The target is a core-binding (CB) domain-containing protein from Bacillales. The site is a helical surface flanked by loops, and the starting design is an 82-residue minibinder that lays two helices against it.

Target sequence: MTKKTGLFDVNIDLDSIIVISEQAVTQRNNSKTIDEASVIIIQQMTASGYRPRTIKDYETILRNFKKVQDVQYLSDITLNTIYGWLEQMPVSNQTKLTRLKVLKSFLSKCFNNGWYESKFWQTITVKVDKQVKNGADEQDI

Starting binder sequence: SDLEEEIEEAEELIRKIEKLLKILEKLLKSFGQFPQFREIRRKIRRQIRKLERQKRILEAKLKDFKKKLKKEKKKKKKKKSS

Folding the sequences together gives this model.
Amino acid sequence: MTKKTGLFDVNIDLDSIIVISEQAVTQRNNSKTIDEASVIIIQQMTASGYRPRTIKDYETILRNFKKVQDVQYLSDITLNTIYGWLEQMPVSNQTKLTRLKVLKSFLSKCFNNGWYESKFWQTITVKVDKQVKNGADEQDI
Amino acid sequence: SDLEEEIEEAEELIRKIEKLLKILEKLLKSFGQFPQFREIRRKIRRQIRKLERQKRILEAKLKDFKKKLKKEKKKKKKKKSS
């Protein structure tokens, strides 16, 4: 189909704009935020009788993760953002492991709600150089 | 070709581009600066830059056509008075 524009070297590619707009809207609409997920999971934990201290641990870790990684969505929680979060912590590896376990517990509950297709976080580890032989912390490698 | 028709066509295309720019800019602002949206933000910005370039080309040519139209109207006035 040939249409004479007669107008200059202007060619508006509407198909590309429509495709990009549809991709963007779909990506935006299908994203559940960490805050939305947290509200649902905290409600489930409260109904199941979890201690308030345990719930507060979840809230503290999620707040820190969102702040440090500057993220909003469950889709923002990835291998890369979890490792980035761990890397920036100015704490011992034992503390990193403890905080990671809290995050993994939250993510497992997200998985049980059907918000993730896989438990990708299970492969993430933090090396802790514990003294098994003599019990001395100076042996941290 | 009729300059008045080409001027009207250019003005219509500029209005169409401005409408598309508003849609794309609103869509771009709906995303944060998060890594998972980097690729879609870059695609939107590329389209915005293309449209802005096309608008500038049309505006420059529209200015030239309006200048030519004024010259044609002046020539017709001189011939009518002779």

At the outset, the binder covers target Leu7, Phe8, Val10 and Ile12 in a loop, then follows a helix from Leu14 through Ile17, Ile20 and Ala24 to Gln27 and Arg28. All structures and binding effects here are computed, so treat them as plausible estimates rather than measurements. Each candidate is built from and compared with the best design so far, the current lead.

Could Q36E give the binder a tighter hold on the target? No, the predicted hold stays similar. Binder Gln36, in the second helix, hydrogen-bonds to target Gln27 through its backbone, which a glutamate could in principle do too. The candidate's placement is too uncertain to tell whether it does, and the starting design remains the current lead.

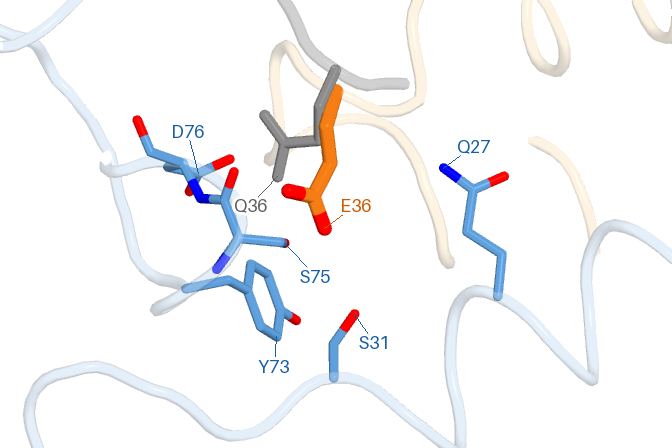
Q36E laid onto the earlier pose near target Gln27, Ser31 and Ser75, with the old side chain gray, the new one orange and target residues blue. Here and below, any dashes link polar atoms that lie close in one sampled model; the text goes by what most predictions agree on, which may be fewer bonds.

Does Q54Y/L58M/K61L hurt or help binding? It is predicted to hurt. In the binder's second helix, Gln54 and Leu58 rest against target Val10, Gln54 hydrogen-bonds to the backbone of Asn11, and Lys61 lies on Phe8. The replacements make this face greasier and bulkier, which may fit the loop poorly, but the candidate has no reliable pose in which to check. It is set aside.

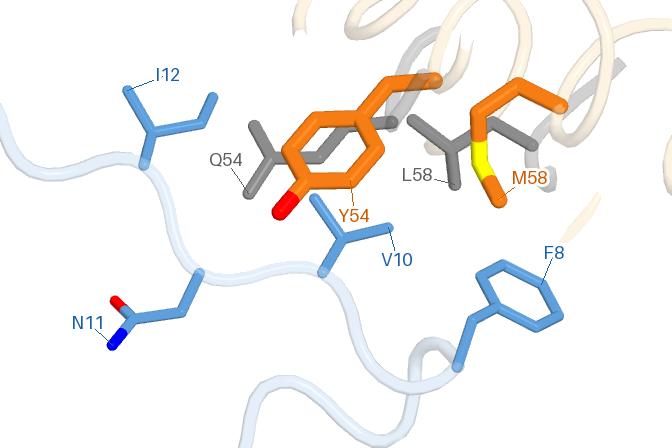
Q54Y and L58M laid onto the earlier pose beside target Phe8, Val10, Asn11 and Ile12.

Does F31L bring about stronger binding than that of the current lead? Yes, stronger binding is predicted. At the end of the binder's first helix, Phe31 lies against target Ala24 and Arg28, whereas leucine keeps only Ala24. The binder shifts, and its Phe37 reaches target Ser31. A smaller hydrophobic side chain may let the helix settle more comfortably. This candidate becomes the current lead.

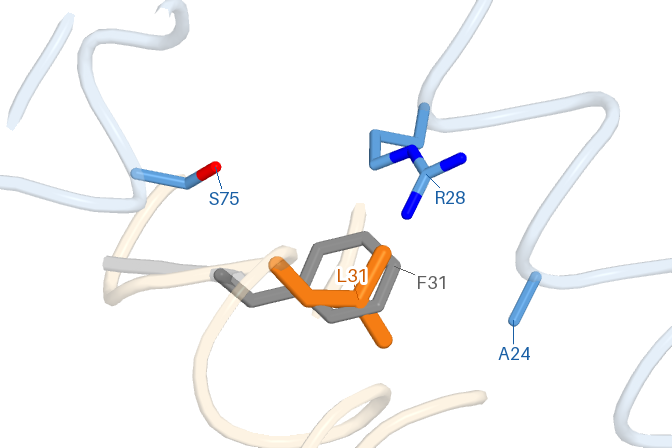
F31L near target Ala24, Arg28 and Ser75, with the old binder laid onto the new pose.

Could K61R tighten the binder's grip? No, the modelled grip is much the same. Binder Lys61 has no consistent partner in the current lead, and arginine reaches target Phe8. Meanwhile binder Ile57 loses touch with Val10, so the gain and loss may cancel. Lysine stays.

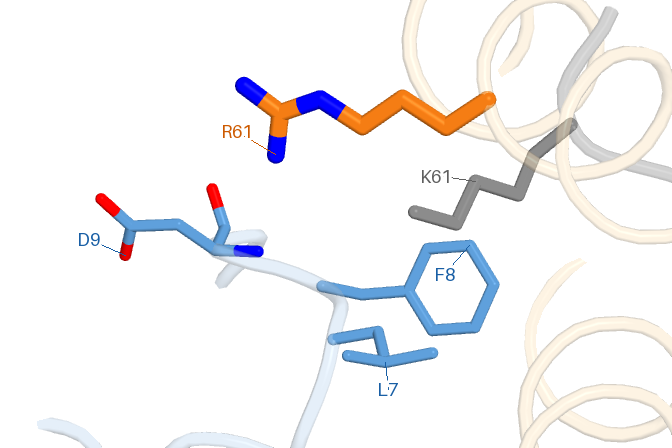
K61R beside target Leu7, Phe8 and Asp9.

Is F34V a help or a hindrance to binding? A help, by prediction. Phe34 sits in the loop joining the binder's helices and touches target Leu74, Ser75 and Trp115. Valine keeps Ser75 and meets Tyr116, while binder Phe37 moves from target Ser31 to Ser75. A compact hydrophobic group seems to suit this spot better than a large ring. V34 is carried into the new current lead as a valine at the turn.

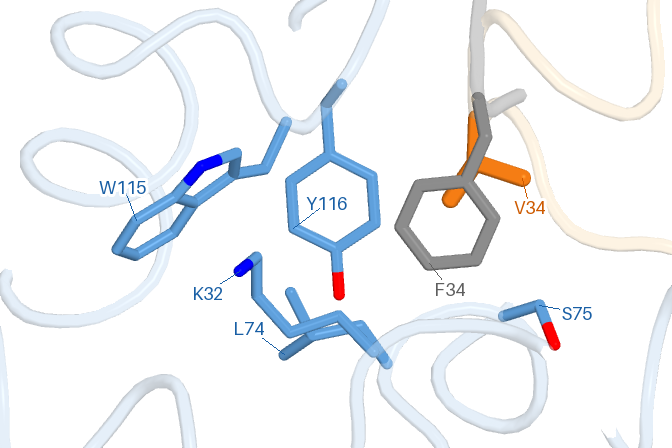
F34V among target Leu74, Ser75, Trp115 and Tyr116.

Does K61E make for stronger binding? No, predicted binding matches the current lead. In this design, binder Lys61 hydrogen-bonds to the backbone of target Gly6 and leans on Leu7, while glutamate keeps only the Leu7 contact. With both arginine and a reversed charge making little difference, charge here appears unimportant. The substitution is not kept.

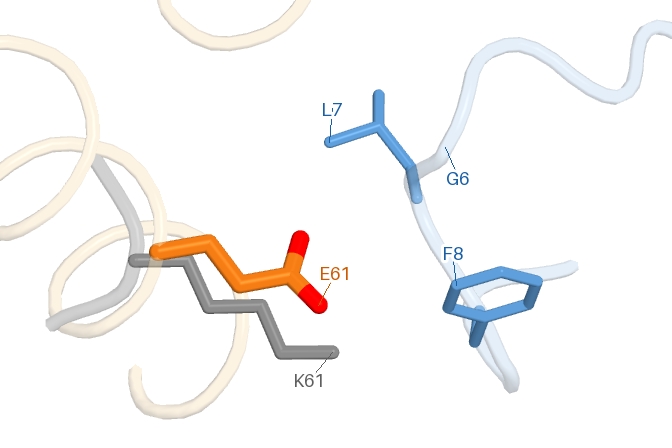
K61E next to target Gly6, Leu7 and Phe8.

Could E6Q/L24Y/Q47I secure a tighter hold? No, the computed hold is looser. In the binder's first helix, Gln6 sits more firmly on target Leu7 than glutamate does, and Tyr24 keeps leucine's contact with Ile17 while adding a hydrogen bond to its backbone. In the second helix, however, Ile47 only grazes Ile20, which Gln47 lies against.

Despite some new contacts elsewhere, binder Leu27 also lifts off target Ser21 and Ala24. Disturbed packing along the target helix may outweigh the gains, though no single substitution can be blamed. The current lead stands.

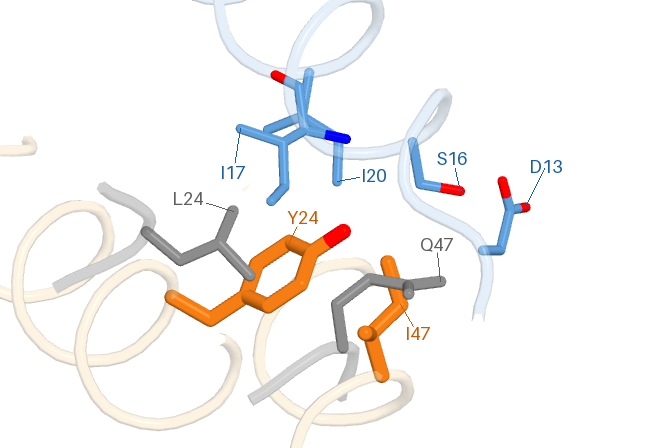
L24Y and Q47I facing target Ser16, Ile17 and Ile20.

Does D2S/L3A/K43E help or harm binding? The prediction is that it harms. Binder positions 2 and 3 make no lasting target contact before or after, and Glu43 rests on target Ile20 just as lysine does. Nearby, binder Ile40 loses Ile20, Pro35 trades target Tyr116 for Glu117, and Val34 and Gln36 reach Ser31. These mixed changes do not clearly explain the decline, and the candidate is dropped.

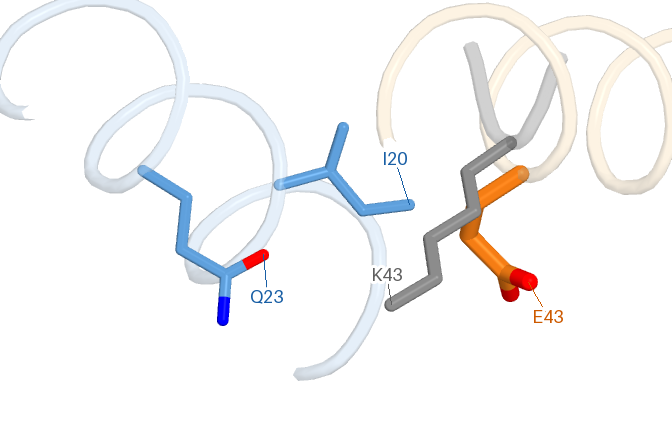
K43E beside target Ile20 and Gln23.

Does D2E/Q33D/V34P strengthen binding? No, predicted binding weakens. Position 2 stays clear of the target, but the binder's loop changes considerably. Gln33 makes a backbone-to-backbone hydrogen bond with target Glu117 and touches Phe120, and aspartate does neither. Pro34 meets Tyr73 in place of valine's Ser75 and Tyr116, and binder Gly32 loses its backbone bond to Ser75.

Proline restricts the backbone and aspartate may be repelled by Glu117, so either could unseat the loop. None of these substitutions is retained.

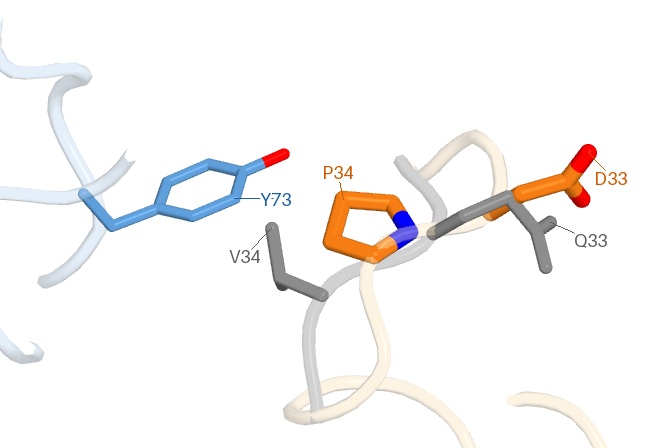
V34P and Q33D near target Tyr73, with the old binder laid onto the new pose.

Could E9A make the binder hold on more tightly? No, the hold is expected to stay similar. Glu9, early in the binder's first helix, lies against target Phe8, while the short alanine merely brushes Leu7. That contact apparently contributes little, and the current lead keeps its glutamate.

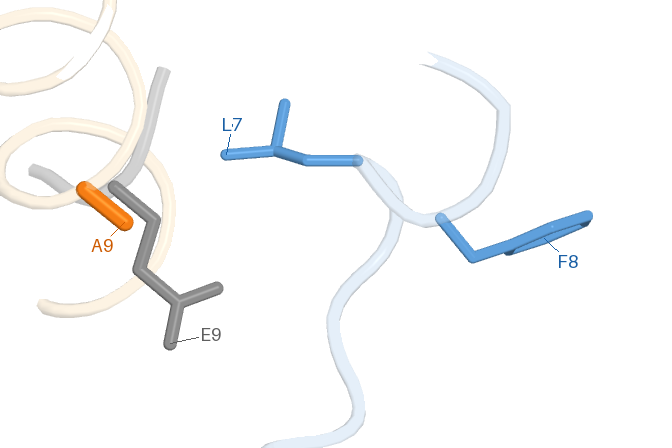
E9A beside target Leu7 and Phe8.

Is Q54L good or bad for binding? Neither, as computed. Leucine preserves binder Gln54's contact with target Val10, but its side chain cannot hydrogen-bond to the Asn11 backbone. Farther away, binder Pro35 and Gln36 pick up target Glu117 and Ser31. The hydrogen bond seems dispensable as long as Val10 stays covered, but the candidate offers no advantage and is passed over.

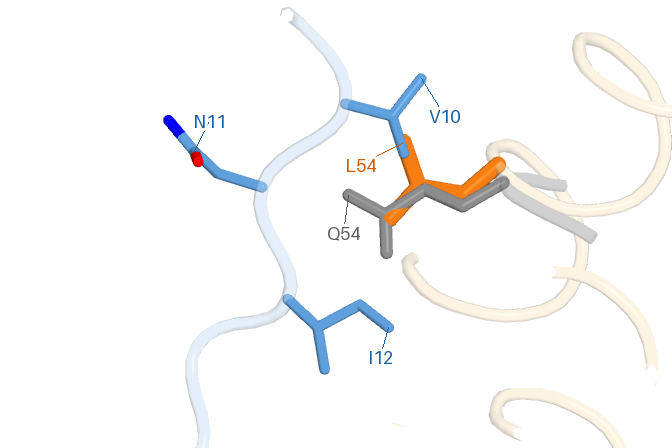
Q54L against target Val10, Asn11 and Ile12.

Does E6K/L58Y/F65Y yield stronger binding than the current lead? No, modelled binding is weaker. Binder Lys6 loses glutamate's faint touch on target Leu7. In the second helix, Tyr58 hardly reaches Val10, where leucine sits well, and Tyr65 gives up phenylalanine's contact with Leu7. These hydrophobic loop residues may prefer purely nonpolar partners, although the substitutions are not tested separately. The current lead is unchanged.

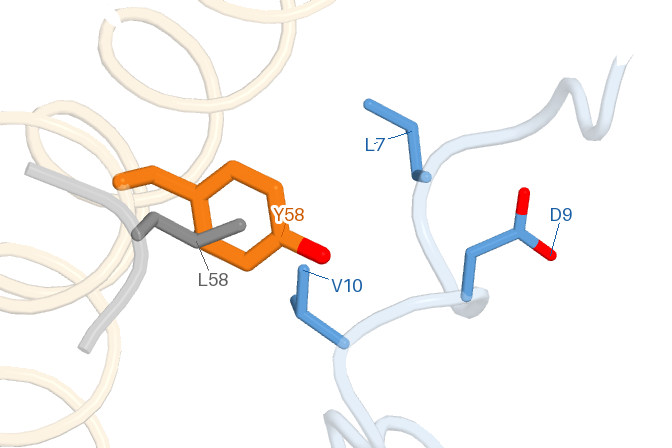
L58Y near target Leu7, Asp9 and Val10.

Could E6I firm up the hold? No, the predicted hold is about equal. Binder Glu6 only skims target Leu7, whereas isoleucine nestles against both Leu7 and Phe8. The chemistry looks well matched, yet the extra contact at this edge of the site brings no evident benefit. Glutamate stays.

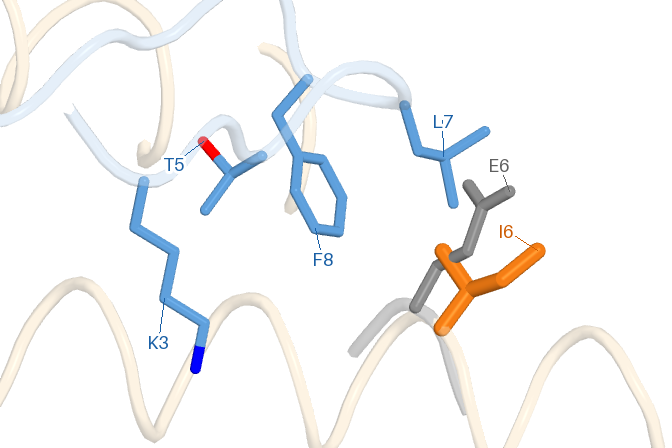
E6I next to target Thr5, Leu7 and Phe8.

Does L20F/L31Y/F37D hurt or help? It is predicted to hurt binding severely. In the current lead, binder Leu20 sits on target Leu14 and Ile17, Leu31 lightly touches Ala24, Ser75 and Thr78, and Phe37 lies against Gln27, Arg28 and Ser75.

The candidate cannot be placed with confidence, so any explanation is tentative. Larger rings may crowd the first helix, and position 31 has already fared better with leucine than with an aromatic. Aspartate also puts a charge into a packed spot. All are discarded.

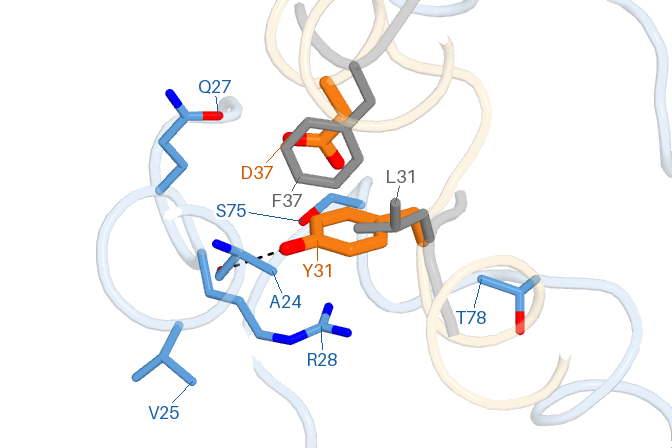
L31Y and F37D near target Ala24, Gln27, Arg28, Ser75 and Thr78.

Does P35R lead to stronger binding? Yes, the computed binding is stronger. Pro35, at the start of the binder's second helix, touches target Tyr116. Arginine instead lies along Gly114 and Glu117 and forms a backbone-to-backbone hydrogen bond with Trp115. Unlike proline, it has a backbone NH to donate, and its positive charge may also suit Glu117.

The surrounding residues adjust, with binder Val34 gaining target Leu74, and Gln36 and Phe37 reaching Ser31, while Gly32 and Phe37 let go of Ser75. The candidate takes over as the current lead.

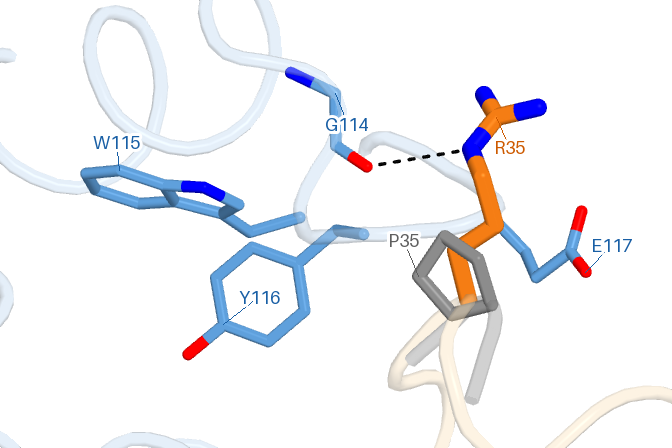
P35R alongside target Gly114, Trp115, Tyr116 and Glu117.

Could Q33G/Q36E/F37N give a tighter hold? Yes, a tighter hold is predicted. Binder Gly33 gives up glutamine's contact with target Phe120 but keeps the backbone bond to Glu117. Glu36 stays on Ser31 and adds hydrogen bonds to Gln27, through its own backbone, and to the backbone of Lys32. Asn37 replaces phenylalanine's packing on Gln27, Arg28 and Ser31 with a hydrogen bond to Gln27.

Binder Ile40 gains target Gln23, though some packing on Ile17 and Ala24 is lost. Polar partners plausibly suit this polar end of the target helix. Q36E alone changed little in the starting design, so the credit stays with the group, which is carried forward.

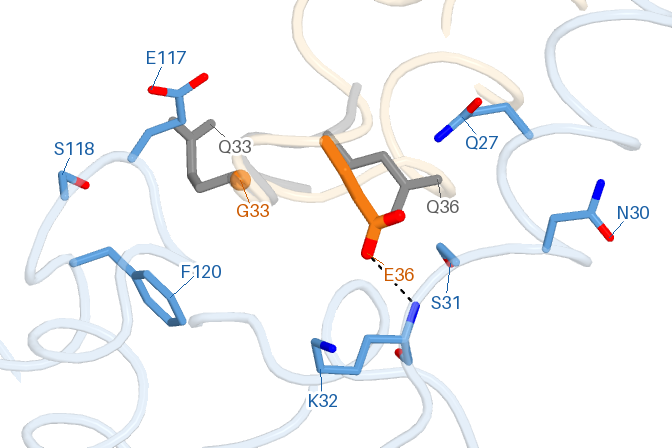
Q36E and Q33G near target Gln27, Ser31, Lys32, Glu117 and Phe120.

That candidate is the best overall, combining F31L/Q33G/F34V/P35R/Q36E/F37N. Its interface is modelled with confidence, and its predicted binding is far better than that of the starting design.

Final binder sequence: SDLEEEIEEAEELIRKIEKLLKILEKLLKSLGGVRENREIRRKIRRQIRKLERQKRILEAKLKDFKKKLKKEKKKKKKKKSS

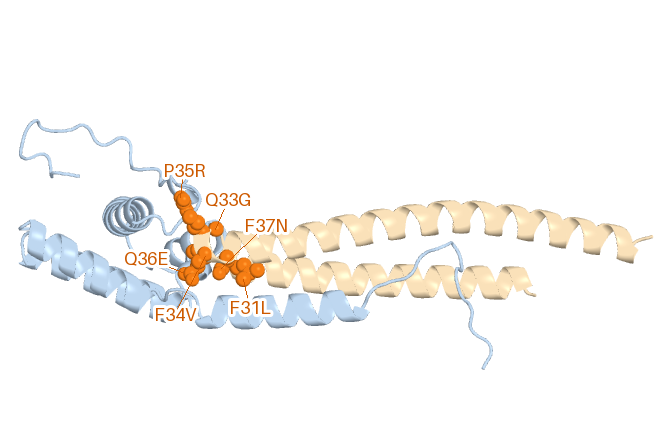
The whole final complex, with the target pale blue, the binder pale orange and side chains that differ from the start as orange spheres.

For this target, the predictions favor a hydrophobic face along the binder's helices. Ile17, Leu20, Leu27, Ile40 and Leu51 cover the target from Ile12 to Ala24, while Ile57, Leu58 and Phe65 cover its Phe8 and Val10. Binder positions 6, 9, 54 and 61 tolerate the single substitutions tried but gain nothing from them.

All the predicted gains come from the turn between the helices. It favors compact hydrophobic side chains at 31 and 34, against target Ala24 and the Leu74, Ser75 and Tyr116 patch. It also favors arginine at 35 and, as a group, Gly33, Glu36 and Asn37, with hydrogen bonds to target Gln27, Lys32, Trp115 and Glu117. Binder Arg38 and Arg41 add salt bridges to Glu117, though neither is varied.

The predictions argue against large aromatics at 31 and 34. Less certainly, because these appear only in combinations, they also discourage new rings at 20, 24 or 58, proline at 34, and aspartate at 33 or 37.